A single histidine, set in a strand near several leucines and ringed by polar residues, marks this site on a bacterial RelE/StbE replicon stabilization toxin. The binder was an antibody Fv. Every structure and outcome here was predicted by a model, and none was tested experimentally.

Target: MIYRIEFAKQAAKQLKALSSQEQQRIKSKIDALVSIPRPDGVVKLSGEEDLYRIRVGDYRIIYSIHDYQLLILVLKIGHRRDVYQ

Starting Fv: VH: DVQLQESGPSLVKPSQTLSLTCSVTGDSLTIDYVSWIRKFPGNRLEYMGYVNFDGSTYYNPSLKSRISITRDTSKNQYYLDLNSVTTEDTATYYCANFSMDYWGQGTLVTVSA VL: DIVLTQSPATLSVTPGNSVSLSCRASQSVSRKLHWYQQKSHESPRLLIKYVSLSESGIPSRFRGRGRGTRFRLSINSVETEDFGMYFCQQSRGPLRTFGGGTKLEIK

Predicted complex (target, then binder):
């Protein structure tokens, strides 16, 4: 089953604000979700299903999986020091 | 940034087909999927359906015999056709992306004789 | 269909006071519950996604909470620009549905 990656408005803005090197590193990890939507080390957020977090260096990537549409929606990309969400 | 804009006729006669276009411009990172939503005069919102990146569709069961949503990837345009309209289809029609954080401005379509 | 019931239908408030808007789902939507604001003659504006994640540019006075079937949107110290319609919306399955809305108006 092959998923497509879509970025929410907030996450797209957050990605573009990073250096080119950080963008490439983070995008590489996000693109790997197409093949393995729940990679080793993924954290499931909030006690229920559907929200996941992966880490790339000092960054956290929050995403959701939508099986009906075969889409992975990247919701937020932030530095681990961000204390709000 | 991404912009969506609806276009089409503002007046349609009963029994005809309502046809609208959603034009998408800007950054491609956020557009592989387009939904259509309408708002009736009483402030009720109704999700109409979507077309996905592979051309597959989903339609609201209440509309599925009358609705068609299609895309033209070369023009970055998405189309809504609603057949056999009645005055109850009078609404403001919106297109939006998957996460529904980008919306068009909306277009009011009035169905009357 | 997953039915979303919003209450109250209308909420009158004096600016500076705080309010809480309710959204209840007929079945669990997990955390796929979102809040929109719509002012007259404008498109809906996404405020809060996935229960509690604020969209870019949304003031911190807007806060969401809940899970499963019960959700709330809080607005602390309501400002005059906050008046308008508020809708919850669920995205659990392919058919997305909206609540009937809460009108926030000046008291």
């Amino acid at each position: 089953m092959i998923y497509r990656i879509e970025f929410a408005k907030q996450a797209a803005k957050q990605l573009k604000a990073l250096s080119s090197q950080e963008q490439q590193r983070i995008k590489s990890k996000i693109d790997a979700l197409v093949s393995i939507p729940r990679p080793d080390g993924v954290v499931k957020l909030s006690g229920e299903e559907d929200l996941y977090r992966i880490r790339v260096g000092d960054y956290r990537i929050i995403y959701s999986i939508h099986d009906y549409q075969l889409l992975i929606l990247v919701l937020k990309i932030g530095h681990r020091r961000d204390v709000y969400q | 940034d991404v912009q969506l804009q609806e276009s089409g006729p503002s007046l349609v006669k009963p029994s005809q087909t309502l046809s609208l276009t959603c034009s998408v411009t800007g950054d491609s990172l956020t557009i592989d999927y387009v939904s259509w939503i309408r708002k009736f005069p009483g402030n009720r919102l109704e999700y109409m359906g979507y077309v996905n990146f592979d051309g597959s569709t989903y339609y609201n069961p209440s509309l599925k015999s009358r609705i068609s949503i299609t895309r033209d990837t070369s023009k970055n345009q998405y189309y809504l056709d609603l057949n056999s309209v009645t005055t109850e289809d009078t609404a403001t029609y919106y297109c939006a992306n998957f996460s529904m954080d980008y919306w068009g401005q909306g277009t009011l379509v009035t169905v009357s004789a | 269909d997953i039915v979303l019931t919003q209450s109250p239908a209308t909420l009158s408030v004096t600016p500076g006071n705080s309010v809480s808007l309710s959204c209840r789902a007929s079945q669990s939507v997990s955390r796929k519950l979102h809040w929109y604001q719509q002012k007259s003659h404008e498109s809906p504006r996404l405020l809060i996604k996935y229960v509690s994640l604020s969209e870019s540019g949304i003031p911190s006075r807007f806060r969401g909470r809940g899970r499963g079937t019960r959700f709330r949107l809080s607005i602390n110290s309501v400002e005059t620009e906050d008046f308008g319609m508020y809708f919850c919306q669920q995205s659990r399955g392919p058919l997305r549905t909206f609540g009937g809305g809460t009108k926030l108006e000046i008291k």

Binder residues are labelled HC (heavy chain) or LC (light chain) and numbered sequentially along each chain, without an antibody numbering scheme. Unlabelled residues, such as that histidine, H66, belong to the target.

The first round combined HC L29R and HC D32L. The leucine had rested on F7, and the aspartate had formed a salt bridge with R4. The modelled interaction was about as strong as before, and the starting design was retained. HC R29 lay near the like charge of K27, while HC L32 packed against R4 and L71 and bonded to E6 through its backbone. Nonpolar contact may have offset the lost ion pair.

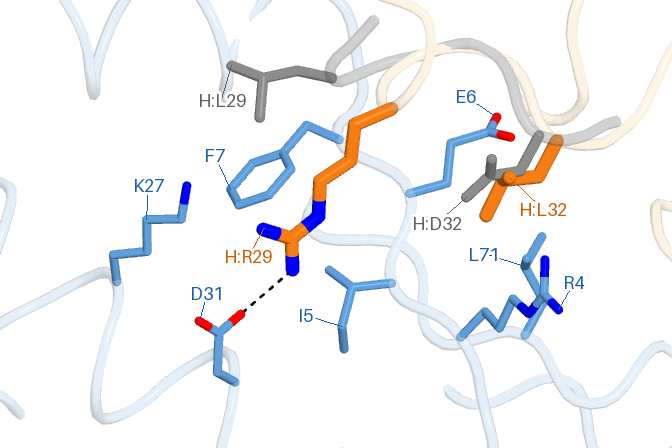
HC D32L and HC L29R near R4, E6, F7, K27 and L71, with old side chains gray, new ones orange and target residues blue. Dashes in these pictures mark polar contacts in a single prediction; only those that persist from model to model count as bonds in the text.

HC Y50W and HC F98G came next. The tyrosine had touched Q69, and the phenylalanine had lain against E6, H66, Q69, L71 and L73. This variant was far less likely to bind, by the model, and had no reliable pose. Glycine probably left the leucine patch uncovered, although the bulkier tryptophan may have contributed.

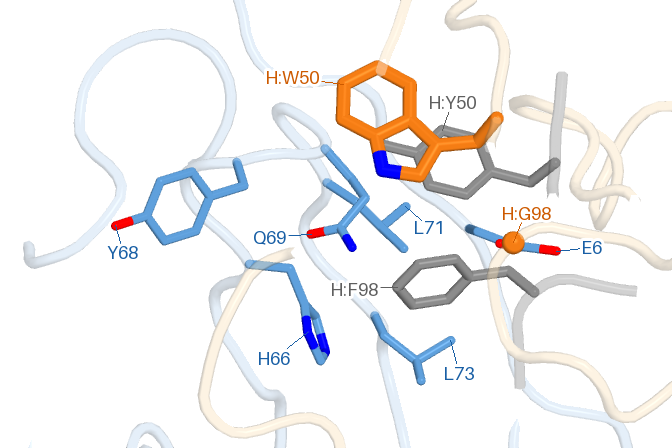
HC F98G and HC Y50W with H66, Q69, L71 and L73.

Round three introduced HC T30S, where threonine had grazed E6, and HC S56N, where serine had made no lasting contact. The predicted effect was strongly positive, and this became the best design so far. HC S30 hydrogen-bonded to the F7 backbone, and the backbones of HC D32 and HC Y33 bonded to E6. HC N56 stayed clear of the target. Removing a methyl group may have let the first HC loop settle against the strand, but neither mutation was tested alone.

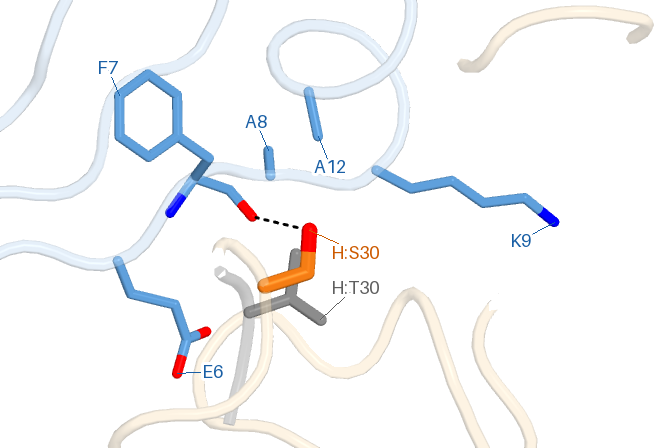
HC T30S beside E6, F7 and A8.

HC D32K and HC Y33Q replaced the aspartate paired with R4 and a tyrosine that covered R4, Q69 and L71. The result was inferior by the score. The lysine stretched along R4, I5, E6 and L71, but the glutamine made only glancing contacts, and the loop's hydrogen bonds to F7 disappeared. Losing the ring and placing a positive charge by R4 were both plausible costs.

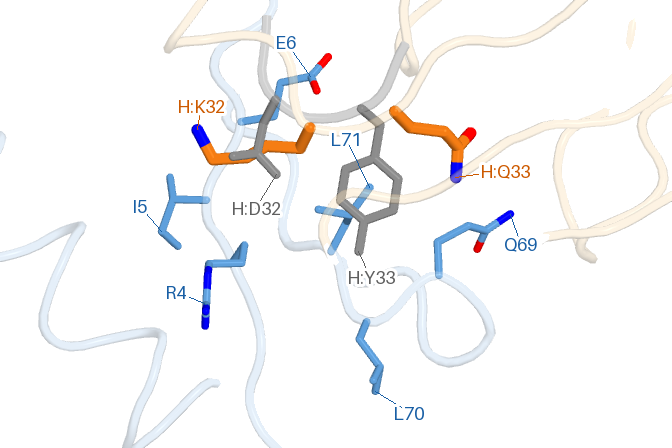
HC D32K and HC Y33Q with R4, E6, Q69 and L71.

In round five, HC L29V shortened the leucine on F7, and LC Y50N removed a tyrosine that packed against L51, S64, L73 and L75 and hydrogen-bonded to S64 and H66. The pair was predicted to destabilize the complex severely, leaving no dependable pose. Asparagine can form hydrogen bonds but could hardly cover those leucines, making it the likelier cause.

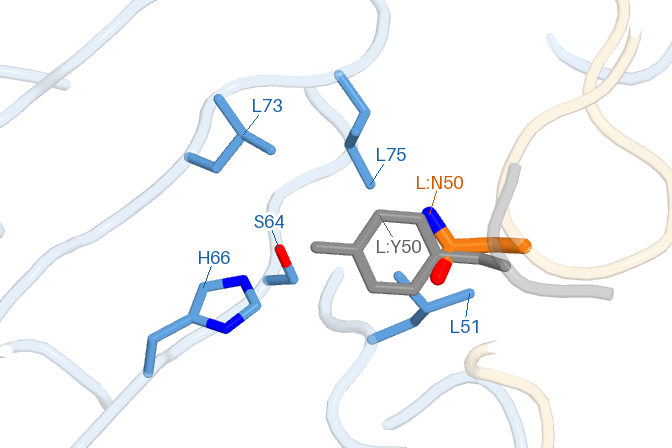
LC Y50N with L51, S64, H66, L73 and L75.

HC F53K was then paired with LC K32Y. The phenylalanine had leaned on R4; the lysine had touched H66, paired with D50 and bonded to the I65 backbone. The predicted effect was neutral, and neither was kept. HC K53 only brushed R4. LC Y32 gave up the salt bridge but preserved the other contacts, suggesting that reach mattered here and charge was negotiable.

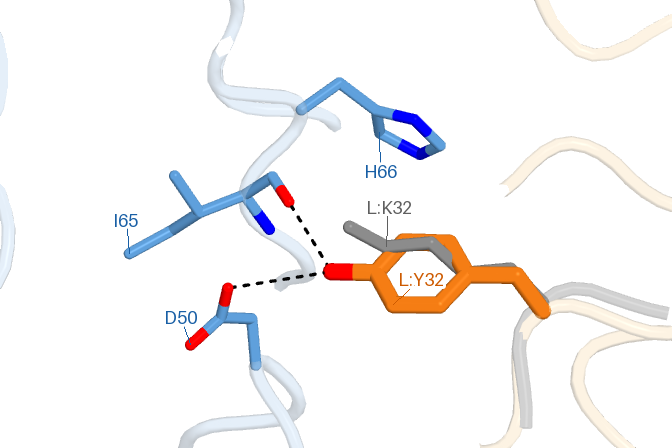
LC K32Y with D50, I65 and H66.

Round seven changed the same lysine by LC K32G, along with LC S54R at a serine that skimmed Q10. The modelled interaction became much weaker, and the Fv could not be placed with confidence. Glycine had no side chain to reach I65 or H66, a possible explanation, though the added arginine could also have interfered.

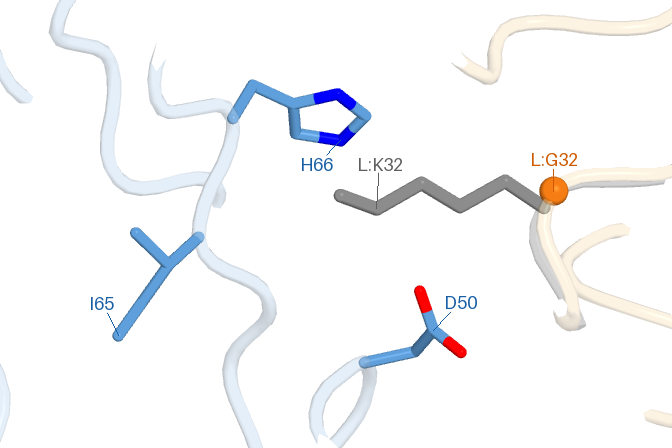
LC K32G with D50, I65 and H66, the variant laid onto the earlier design's pose.

HC L29M and HC N97H altered the leucine on F7 and an asparagine at the fringe of E6. By the score, the variant was far inferior. Yet the methionine packed against F7 and A12, and the histidine hydrogen-bonded to E6. Elsewhere, HC S30 lost its bond to F7, and HC D32 came close to the like-charged E6, so the larger side chains may have displaced the first HC loop.

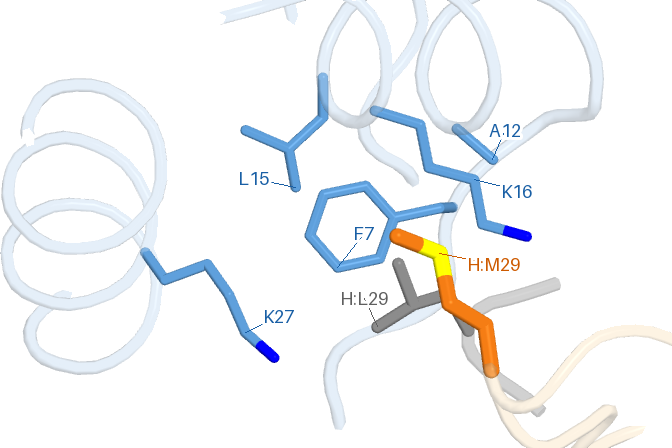
HC L29M with F7, A12, L15 and K16.

Round nine brought HC S99A and LC K32R. The serine had touched L73 and bonded to E6 through its backbone; the lysine had spanned D50, I65 and H66. Together they were predicted to stabilize the complex and joined the best design so far. HC A99 kept the serine's contacts and added A8, while LC R32 retained the salt bridge and I65 bond and hydrogen-bonded to H66. Alanine plausibly suited its nonpolar neighbours, and arginine offered more donors, but their shares could not be separated.

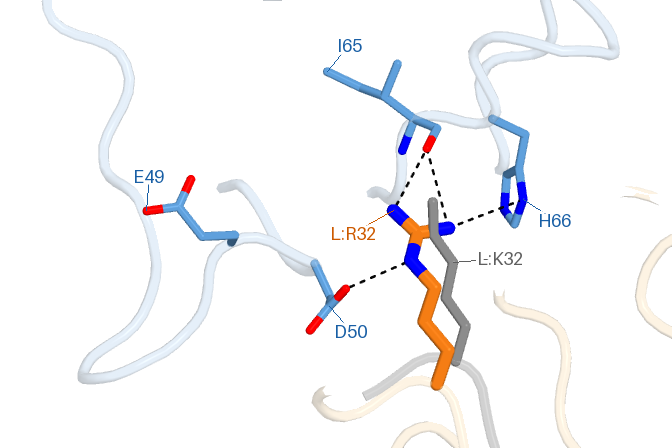
LC K32R with E49, D50, I65 and H66.

HC F98H and LC R31N followed, changing the ring over L71 and L73 and an arginine lying against D50. Binding became much less likely, by the model, and no convincing pose emerged. The smaller, more polar histidine was probably a poor match for the leucines, and the acidic loop around D50 also lost a positive neighbour.

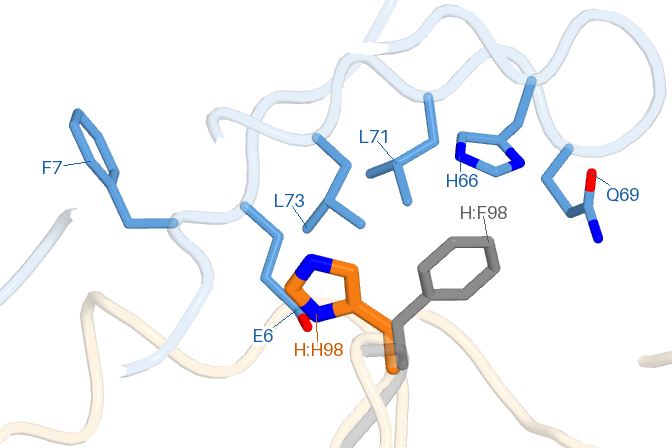
HC F98H with H66, Q69, L71 and L73, the variant laid onto the earlier design's pose.

In round eleven, HC D101A removed an aspartate that touched A8 and K9 and bonded to the K9 backbone, while LC R32S shortened the arginine spanning D50, I65 and H66. The predicted effect was sharply negative. The alanine scarcely met K9, and the serine reached only D50. Polar anchors were lost on both sides of the site, and new contacts from LC E55 to K9 and Q10 apparently could not compensate.

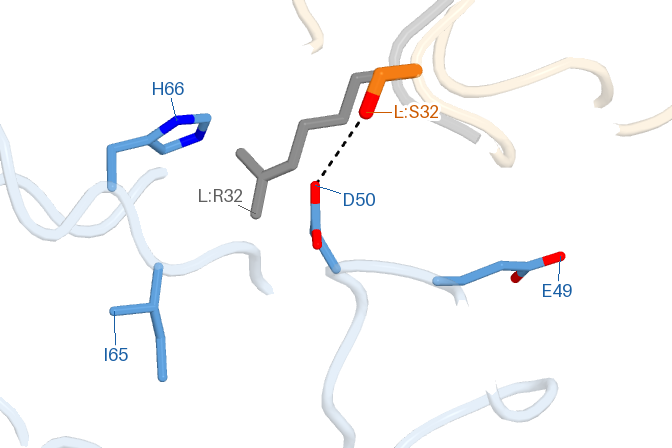
LC R32S with D50, I65 and H66.

LC Y50K and LC S54V replaced the tyrosine over L51, S64 and L75 and a serine whose backbone bonded to Q10. The modelled interaction weakened greatly, with no trustworthy pose. Like asparagine earlier, lysine lacked a broad ring, and it probably brought charge onto a largely nonpolar surface. The part played by valine was unresolved.

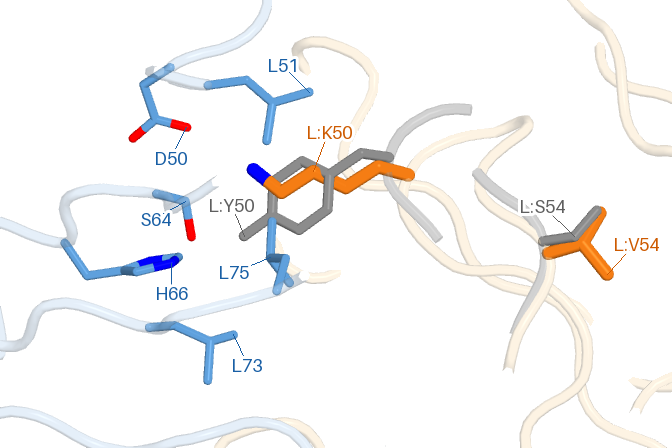
LC Y50K and LC S54V with L51, S64, H66 and L75.

Round thirteen tried HC I31V, at an isoleucine barely in reach of E6, with LC S54P, at the serine bonded to Q10. This design was less likely to bind, by the model. The valine remained marginal, and the Q10 bond vanished. Proline has no backbone NH and restricts loop shape, either of which could explain that loss.

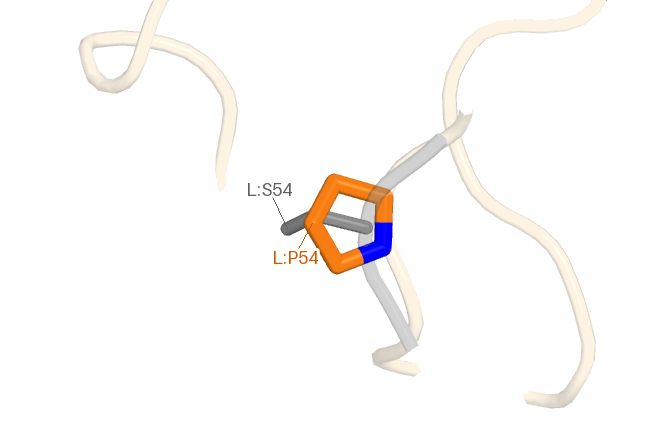
LC S54P, with no target residue close enough to be drawn.

HC F98Y added a hydroxyl to the ring over L71 and L73, and LC R32H exchanged the arginine paired with D50. The mutations were predicted to destabilize the complex markedly. The tyrosine kept the packing and gained hydrogen bonds to H66 and Q69, but the histidine made only faint contacts, and LC S30 and LC R31 lost their bonds to D50. The contacts pointed to the histidine, although a cost of burying the hydroxyl could not be excluded.

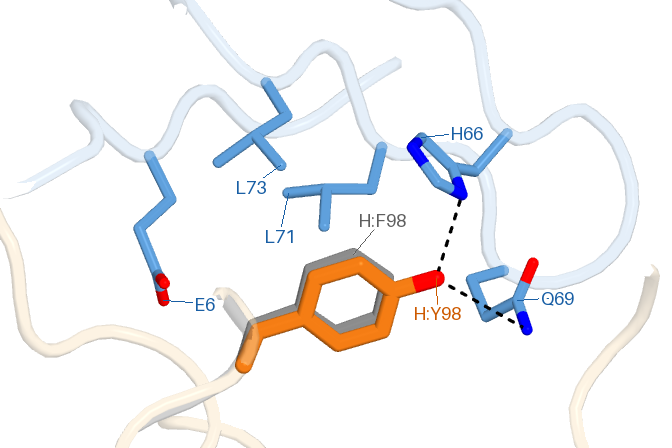
HC F98Y with E6, H66, Q69, L71 and L73.

Round fifteen took HC L29E at the leucine on F7 and HC Y58V at a tyrosine resting on Y68. The modelled interaction got weaker. Neither new residue held a contact, and both the HC D27 salt bridge to K16 and the HC S30 bond to F7 were lost. Glutamate may have loosened the acidic loop, while valine was probably too short for Y68.

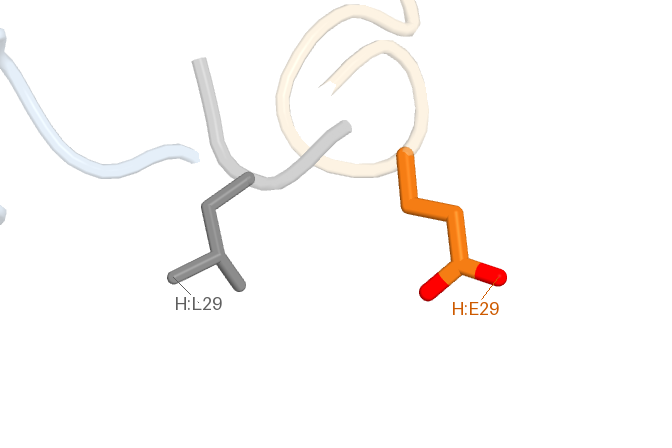
HC L29E, with the old binder laid onto the new pose and no target residue close enough to be drawn.

HC D32A and LC R32Y changed the salt-bridge partners of R4 and D50, respectively. The variant proved inferior by the score. The alanine kept the backbone bond to E6, and the tyrosine again reached D50, I65 and H66. Each bridge had been lost before without a net penalty, so losing both, or losing the arginine's bond to H66, may have made the difference.

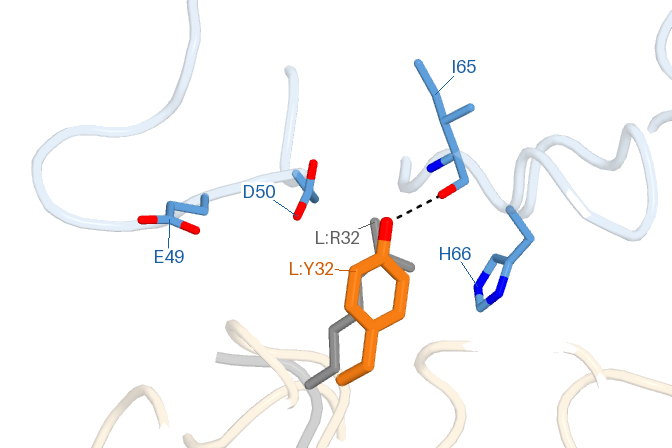
LC R32Y with D50, I65 and H66.

In round seventeen, HC S30N replaced the serine bonded to F7, and LC S56A replaced one at the edge of Q10. Predicted stability was essentially unchanged, and the pair was not adopted. The alanine packed against Q10, while the asparagine merely grazed E6 and the loop's bonds to F7 were lost. Either the changes cancelled, or the serine's bond was only part of round three's gain.

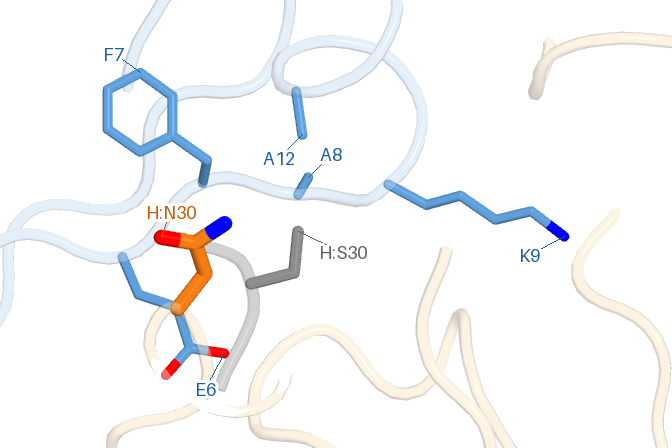
HC S30N beside E6, F7 and A8.

HC D32T and LC R32N again changed the residues paired with R4 and D50. The predicted effect was negative. The threonine hydrogen-bonded to E6 in place of R4, and the asparagine made no steady contact. As with serine and histidine, a shorter side chain at LC 32 seemed unable to reach I65.

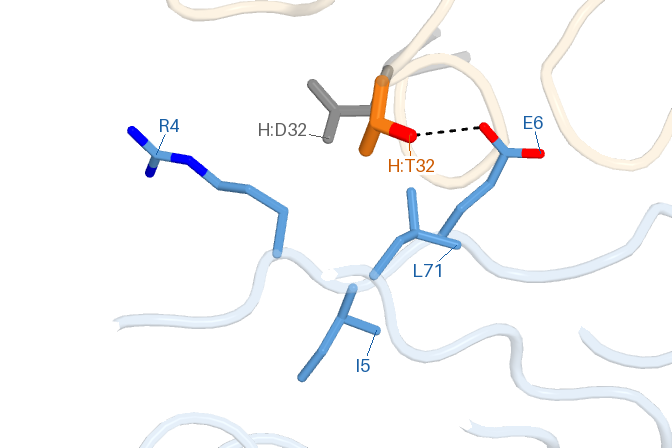
HC D32T with R4, I5, E6 and L71.

The best design overall came from round nine and carried HC T30S, HC S56N, HC S99A and LC K32R. It had a confidently modelled interface and was far superior to the start by the score.

Final Fv: VH: DVQLQESGPSLVKPSQTLSLTCSVTGDSLSIDYVSWIRKFPGNRLEYMGYVNFDGNTYYNPSLKSRISITRDTSKNQYYLDLNSVTTEDTATYYCANFAMDYWGQGTLVTVSA VL: DIVLTQSPATLSVTPGNSVSLSCRASQSVSRRLHWYQQKSHESPRLLIKYVSLSESGIPSRFRGRGRGTRFRLSINSVETEDFGMYFCQQSRGPLRTFGGGTKLEIK

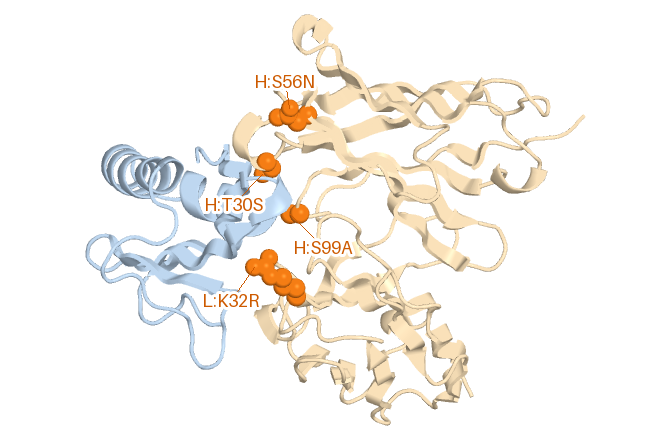
The final complex, with the target pale blue, the binder pale orange and side chains that differ from the start as orange spheres.

The predictions favored aromatic cover for the target's leucines: phenylalanine at HC 98 over L71 and L73, tyrosine at HC 33 by Q69 and L71, and tyrosine at LC 50 over L51 and L75, bonded to S64 and H66. They favored a long hydrogen-bond donor at LC 32, with arginine engaging D50, I65 and H66 together. Small residues at HC 30 and HC 99 accompanied the gains, in loops that met E6 and F7 largely through backbone bonds. The preferred design also kept leucine at HC 29 against F7, and aspartates at HC 27, HC 32 and HC 101 facing K16, R4 and K9.

Because mutations came in pairs, these individual preferences remained inferences. The changes to avoid, by the model, were small or polar replacements for the central rings, short side chains at LC 32, proline at LC 54, and added contacts that came at the expense of the surrounding hydrogen bonds.